The target is single-stranded DNA-binding protein from Streptococcus.

Target sequence: MNNTNLIGRLTKKAELYQTPDKKTYARFTIAINRKKKAGGSGSEADFIPCIIWGKAAENLVNWTDKGTLISLEGELRTRNYEKDGQRHFVMEVWSTFFQVLSKPANDN

Starting binder: SRTPAQRVRFFALIASELPREVREFFEQAYQLLQRIEQGDREAMRELRRLIEHKREKHGDNQPYYGNMFDALEEAIEEEERRQ

The predicted pose of the binder on its target:
Amino acid sequence: MNNTNLIGRLTKKAELYQTPDKKTYARFTIAINRKKKAGGSGSEADFIPCIIWGKAAENLVNWTDKGTLISLEGELRTRNYEKDGQRHFVMEVWSTFFQVLSKPANDN
Amino acid sequence: SRTPAQRVRFFALIASELPREVREFFEQAYQLLQRIEQGDREAMRELRRLIEHKREKHGDNQPYYGNMFDALEEAIEEEERRQ
Repeated sequence: MNNTNLIGRLTKKAELYQTPDKKTYARFTIAINRKKKAGGSGSEADFIPCIIWGKAAENLVNWTDKGTLISLEGELRTRNYEKDGQRHFVMEVWSTFFQVLSKPANDN
Repeated sequence: SRTPAQRVRFFALIASELPREVREFFEQAYQLLQRIEQGDREAMRELRRLIEHKREKHGDNQPYYGNMFDALEEAIEEEERRQ
């Protein structure tokens, strides 16, 4: 079983893309705050790269902006790429469903 | 992956993050889904009427409701197939 559910805020406006075979998707990153630590100096966050497909991608781009809080349903996937002769390993969330939870205040 | 009913249940658990009116809709829908899972066909008709009413009032493109209308209809259809 490969299933993940995340709640976080978009780090910037998502952009809509299309594959050569006409499938619609969007790439975005969500920031997920970690639990506060006793006596901690501030908040820490994890930045999770995501891809969302289909009508959900169109809705995400149209309904969200930087700072929008969403819930996201998907699965973890990995890919490799090479840059400057060095192999890089990336883990990202692949999704087909999200829900808007709140909009950022005064971020019109 | 996640069934339509499991998706709606997940959103009910996070209802405190939603605006009050949206939260109240999701809580009502979730209670109706629980009755539907127990075989209550009247609850099935009630939930369809609730969805239709909210869709007419807010439209399909309202960010808090748009994706949930489809998820709830899928949940109803899935329960119909089980029964």

All structures and binding changes here come from a model's predictions of each variant's interface, not from measurements.

Problem: What does F11->L, in the binder's first helix, do to binding?

Solution: Predicted binding is improved. F11 lies against the target's F97 and Q99, while the smaller leucine keeps only Q99. Losing a contact does not explain a gain, though leucine may fit the space more easily. L11 is carried forward.

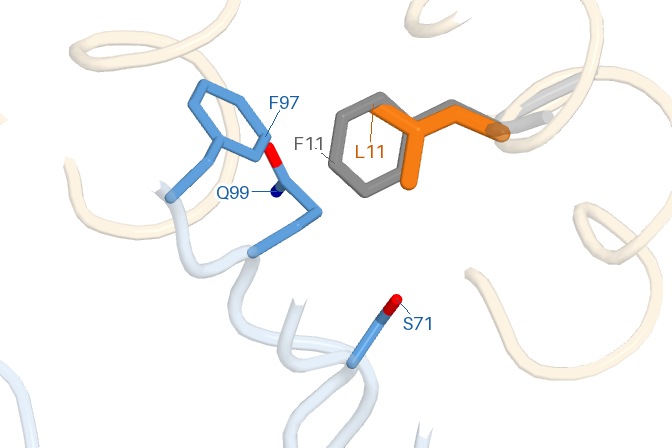
F11->L beside target S71, F97 and Q99, with the old side chain in gray, the new one in orange and target residues in blue. Each close-up shows one of several predicted models, with close polar atoms joined by dashes; a bond that most other predictions lack is treated as absent in the text.

Problem: How does the binder fare with E17->D, L18->F and A71->V?

Solution: This combination is expected to hurt. In the best design so far, E17 touches target L69 and L101, L18 also meets L101, and A71 rests on target F97. The variant cannot be placed reliably, so the effects of the shorter acid and the two bulkier side chains stay unclear.

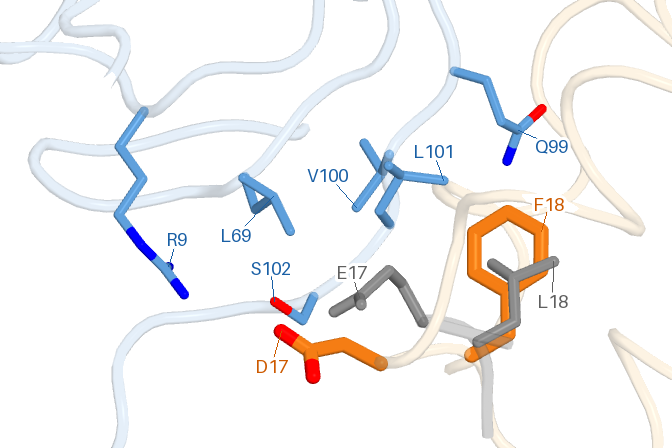
E17->D and L18->F, overlaid on the earlier pose, near target L69, Q99 and L101.

Problem: What happens with R7->Q, N61->D and G66->R?

Solution: Predicted binding is sharply reduced, and no dependable pose emerges. Beforehand, binder R7 forms a salt bridge with target E73 and leans on F97, while binder N61 makes a backbone hydrogen bond to target W63, which G66 only grazes. Neutral glutamine cannot form that salt bridge, a plausible cost, though the other mutations may contribute.

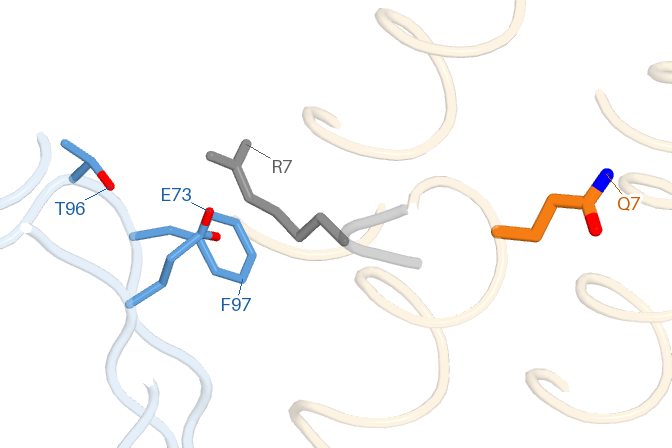
R7->Q, superimposed on the earlier pose, with target E73, T96 and F97.

Problem: Do R2->P, Q62->D and A71->V help or hurt?

Solution: They are expected to help a great deal, and all three are kept. Proline, in the binder's opening loop, stays against target E73 but gives up arginine's hydrogen bond to N5. D62, like Q62, hardly reaches target W63. In helix 4, valine offers target F97 more nonpolar surface than alanine does. That may be useful, but the contacts do not single out a cause, and A71->V also appears in an earlier losing variant.

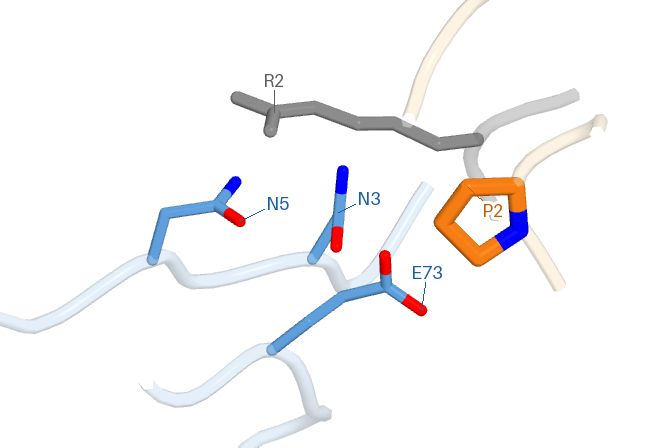
R2->P next to target N3, N5 and E73.

Problem: What is the effect of adding L18->M, D60->M and N67->G?

Solution: Predicted binding is reduced. M18 preserves the contact with target L101, and binder position 60 stays at the fringe of target W63. The clearest change is in helix 4, where N67 sits against target W63 and F97 and hydrogen-bonds to N59 and the F98 backbone. Glycine loses those interactions, which probably outweighs a new contact between binder M68 and target Q99.

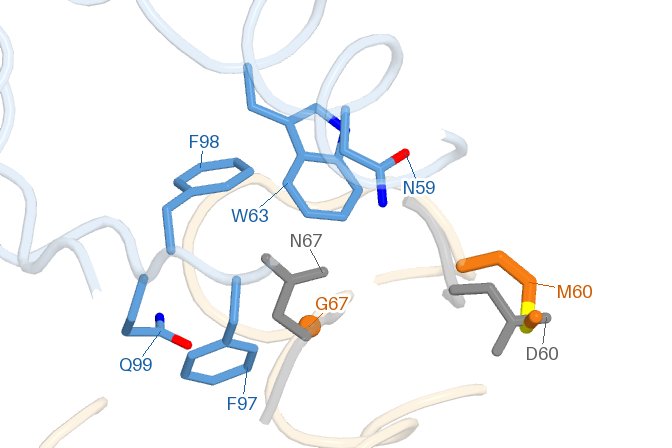
N67->G and D60->M with target N59, W63 and F97 through Q99.

Problem: Where do P2->T, I14->K and Y64->H take the design?

Solution: Predicted binding falls steeply, and the model finds no trustworthy pose. In the best design so far, P2 meets target E73, I14 covers target I7 and L101, and the loop residue Y64 runs along target Q99 to K103. A charged lysine likely suits the greasy I7 and L101 poorly, and histidine offers less surface than tyrosine, but neither effect is isolated.

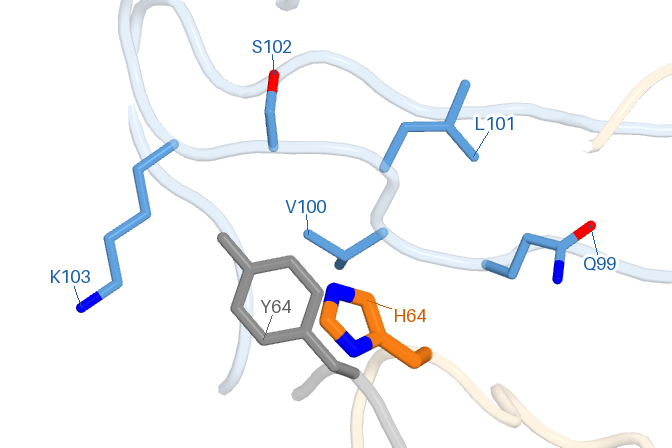
Y64->H alongside target Q99 through K103.

Problem: What comes of pairing E17->Y with M68->L?

Solution: The pair is expected to help, and becomes part of the best design so far. In helix 1, E17 touches only target L101, whereas tyrosine spans I7, L69 and L101. An aromatic ring plausibly suits this hydrophobic patch better than a carboxylate. L68 also settles against target Q99, which M68 only brushes, so either mutation could be responsible. Elsewhere, binder L11 and P63 gain target F97 and K103 respectively, and N67 loses its hydrogen bond to target N59.

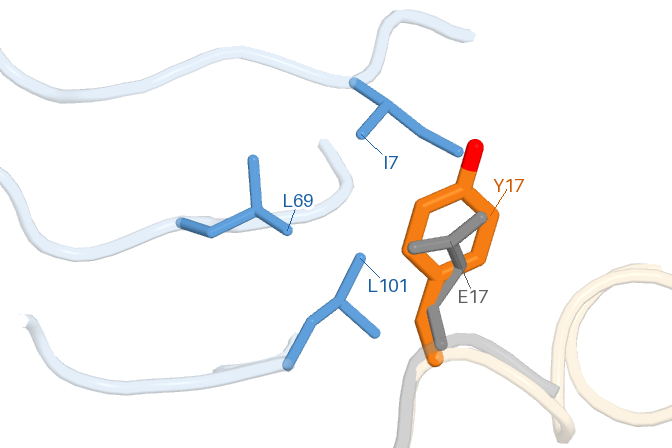
E17->Y with target I7, L69 and L101.

Problem: How does F10->V, alone in helix 1, compare?

Solution: Predicted binding is essentially unchanged. Valine touches target N5 just as phenylalanine does, although binder I14 slips off target L101. The ring appears dispensable here, but with no clear gain the design retains F10.

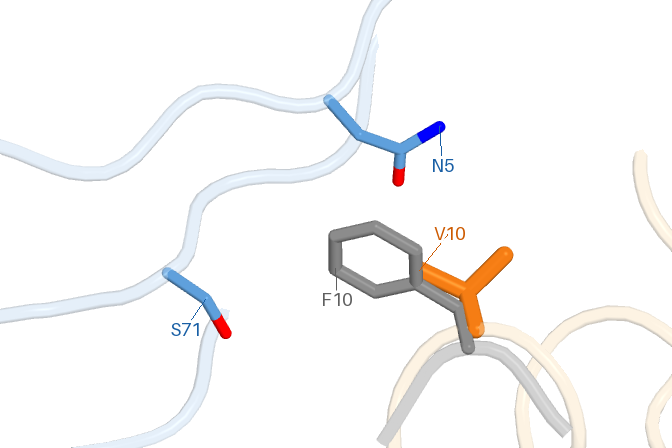
F10->V near target N5 and S71.

Problem: What if I14->Y is combined with Y64->Q?

Solution: Predicted binding is greatly reduced. Y14 keeps target I7 but loses L101. Q64 holds the backbone hydrogen bond to target Q99, yet gives up the packing along V100, L101 and S102 and the hydrogen bond to the K103 backbone. Both mutations withdraw contact from target L101, and new links from binder Y17 to target S102 and P104 apparently cannot compensate.

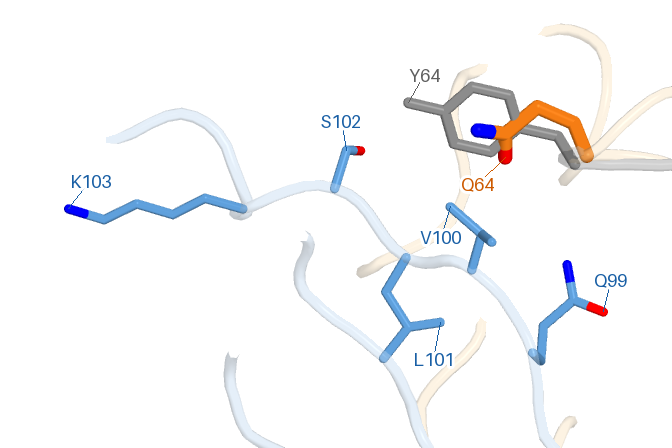
Y64->Q beside the target stretch from Q99 to K103.

Problem: How do R7->F, F10->Q and G66->Y affect the design?

Solution: Together they are expected to hurt badly. F7 spreads over target E73, F97, F98 and Q99, Q10 still meets target N5, and Y66 now lies against target N59 and W63. However, the salt bridge is gone, and binder L11, I14 and Y17 lose target F97, L101 and L69 respectively. The added bulk may unseat helix 1.

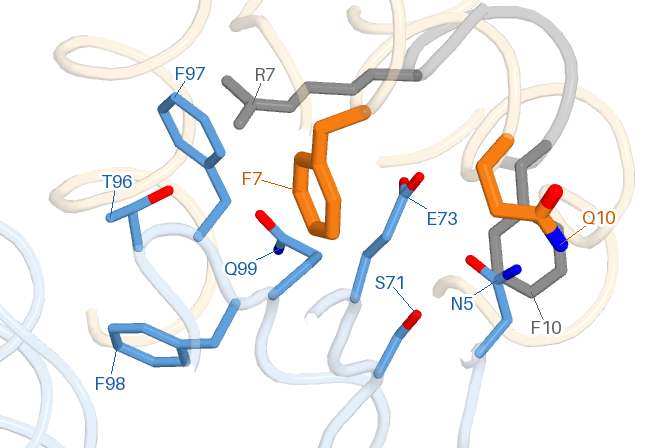
R7->F and F10->Q among target N5, S71, E73 and F97.

Problem: Does the loop mutation P63->V make a difference?

Solution: Predicted binding stays about level, so P63 remains. Valine keeps proline's contact with target W63 and drops the one with K103, which binder Y64 picks up. A compact nonpolar side chain seems sufficient, even without proline's rigid ring.

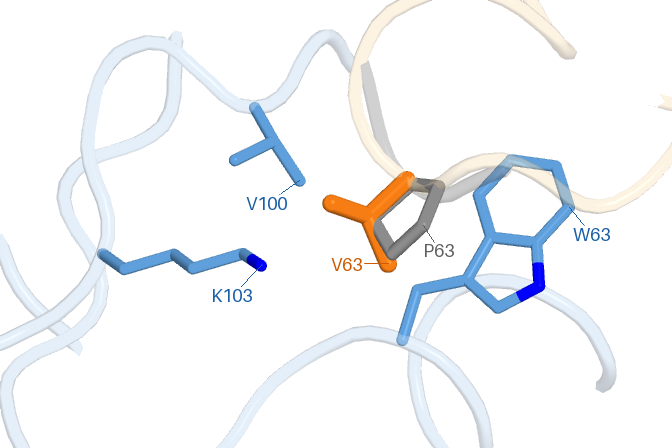
P63->V with target W63, V100 and K103.

Problem: What follows from R7->E, P19->L and N61->D?

Solution: The result is a large drop in predicted binding. E7 still touches target F97, but puts a negative charge where arginine paired with target E73. Binder I14 also loses target I7 and L101. Since binder position 19 stays peripheral and D61 retains the backbone hydrogen bond to target W63, the charge reversal is the likeliest cause.

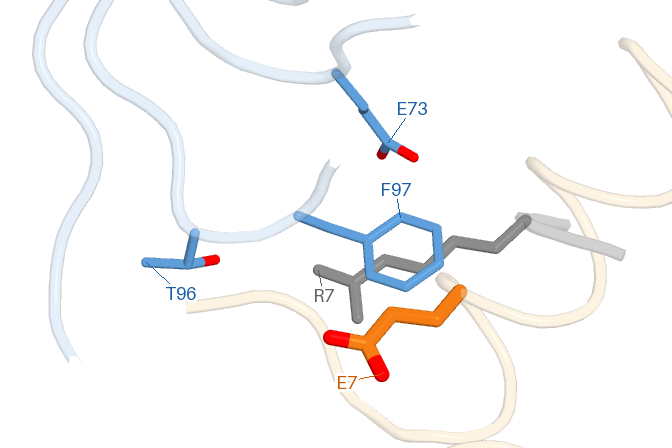
R7->E beside target E73, T96 and F97.

Problem: How does a variant with L11->F and Y64->F perform?

Solution: Its predicted binding is reduced. F11 touches target F97 and Q99, as leucine does. F64 still lines target V100 to S102 and touches K103, but without a hydroxyl it loses the hydrogen bond to the K103 backbone. Binder I14 also trades target I7 and L101 for S71, so either the missing bond or altered helix 1 packing could matter.

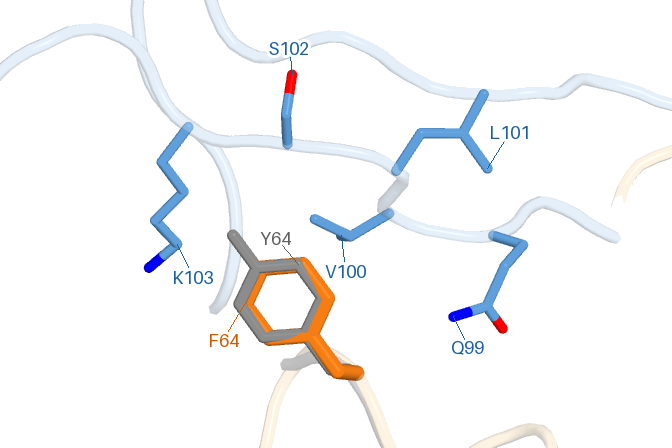
Y64->F along target Q99 through K103.

Problem: What do R7->A, Y17->A and Y64->Q do together?

Solution: They are expected to hurt severely, and the variant has no reliable placement. The mutations remove the charge that pairs with target E73, the ring over target I7, L69 and L101, and the ring along target V100 to S102. Each loss could contribute, but their shares cannot be separated.

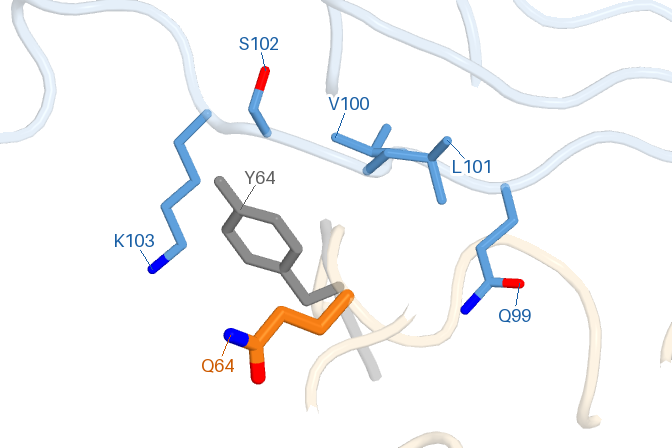
Y64->Q with target Q99, V100, L101, S102 and K103.

Problem: What is the outcome of I14->M, N61->S and D62->T?

Solution: Predicted binding is much reduced. Methionine keeps target I7 but exchanges nonpolar L101 for polar S71. In the binder's loop, S61 loses the backbone hydrogen bond to target W63, while T62 remains marginal. Poorer hydrophobic packing and a looser loop are both reasonable explanations.

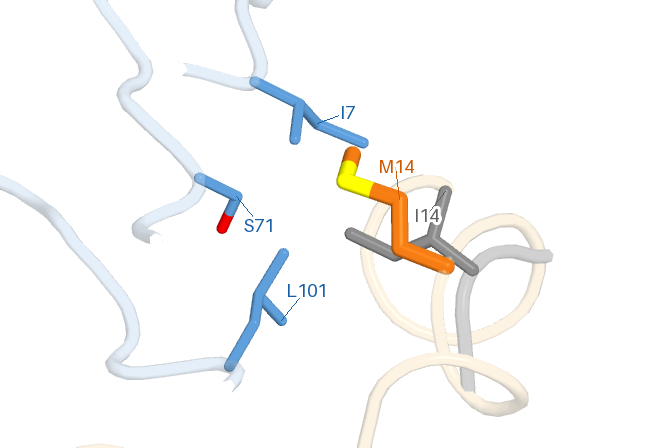
I14->M near target I7, S71 and L101.

Problem: How does the design respond to P2->Y and N67->Y?

Solution: The two tyrosines are expected to hurt considerably. Y2 touches target N3, N5 and E73 and hydrogen-bonds to N5. Y67 gains hydrogen bonds to target N59 and the A56 backbone, but loses asparagine's bond to the F98 backbone. The broader contacts do not explain the drop, though that particular bond may be worth more than its replacements.

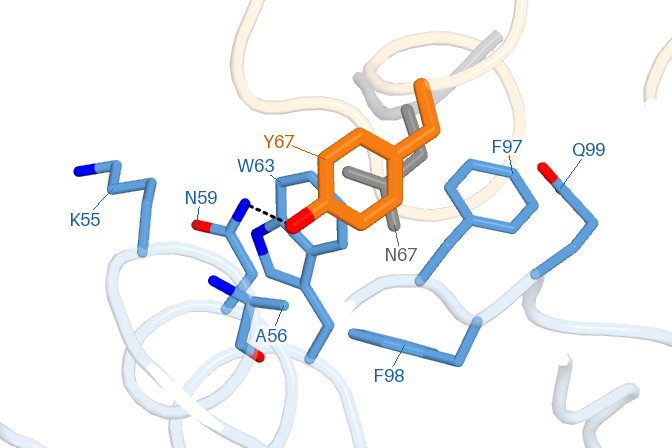
N67->Y among target A56, N59, W63, F97 and F98.

Problem: What does L11->F do on its own?

Solution: Predicted binding is reduced, in agreement with the first variant. Both side chains reach target F97 and Q99, but with phenylalanine, binder R7, I14 and Y17 lose packing against target E73, I7 and L69 respectively. The larger ring seems to disturb how its helix neighbors sit.

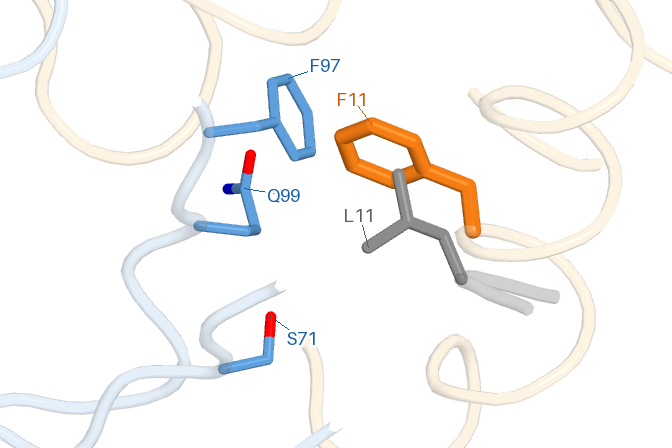
L11->F beside target S71, F97 and Q99.

Problem: What about R7->L, Y17->E and N67->D?

Solution: Predicted binding is strongly reduced, with no credible pose to inspect. Leucine cannot form the salt bridge to target E73, and glutamate replaces the ring covering target I7, L69 and L101. Aspartate lacks the amide donor that asparagine presumably offers the target's F98 backbone. Any of these could underlie the loss.

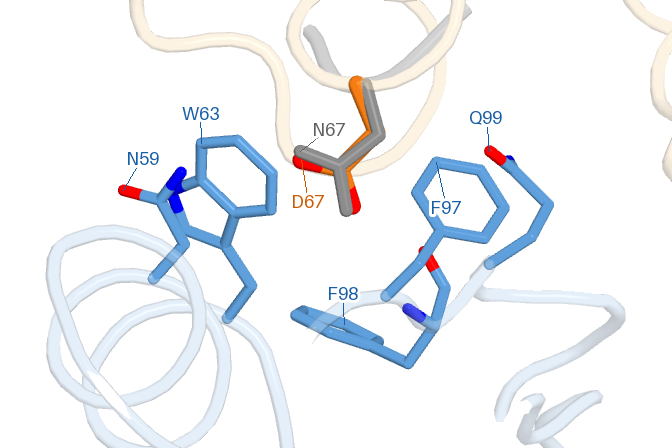
N67->D, laid onto the earlier pose, with target N59, W63 and F97 through Q99.

The best design overall carries R2->P, F11->L, E17->Y, Q62->D, M68->L and A71->V, and its predicted binding is greatly improved over the start.

Final binder: SPTPAQRVRFLALIASYLPREVREFFEQAYQLLQRIEQGDREAMRELRRLIEHKREKHGDNDPYYGNLFDVLEEAIEEEERRQ

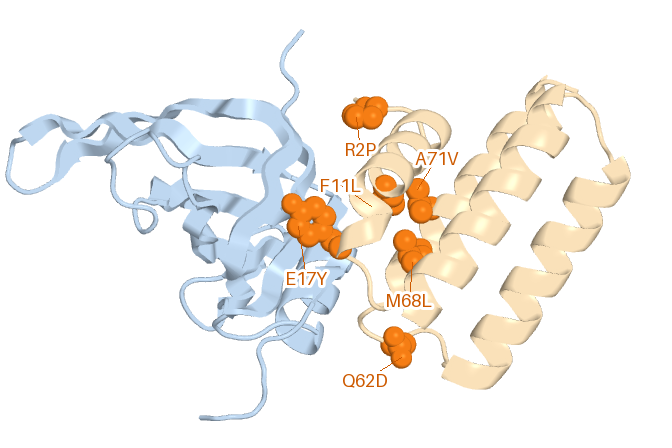
The final complex, with the target in pale blue, the binder in pale orange and side chains that differ from the start as orange spheres.

Against this target, the predictions favor nonpolar packing across the strands, supported by a few well-placed polar bonds. In the binder's first helix, that means arginine at 7 to pair with target E73, leucine rather than phenylalanine at 11 against target F97 and Q99, and isoleucine at 14 with tyrosine at 17 over the target's I7, L69 and L101 patch. In the loop before helix 4, they favor a backbone hydrogen bond from position 61 to target W63, and a tyrosine at 64 that lines target V100 to S102 and bonds to the K103 backbone. Helix 4 does best with asparagine at 67 for the target's F98 backbone, and aliphatic side chains at 68 and 71 against target Q99 and F97.

Of these preferences, only the one at binder position 11 is isolated by single mutations; the rest are inferred from combinations. Binder positions 10 and 63 each tolerate valine. The predictions argue against removing the positive charge at 7, placing charged or larger side chains at 14, losing the tyrosine at 64 or replacing N67, even with a bulky ring that touches more of the target.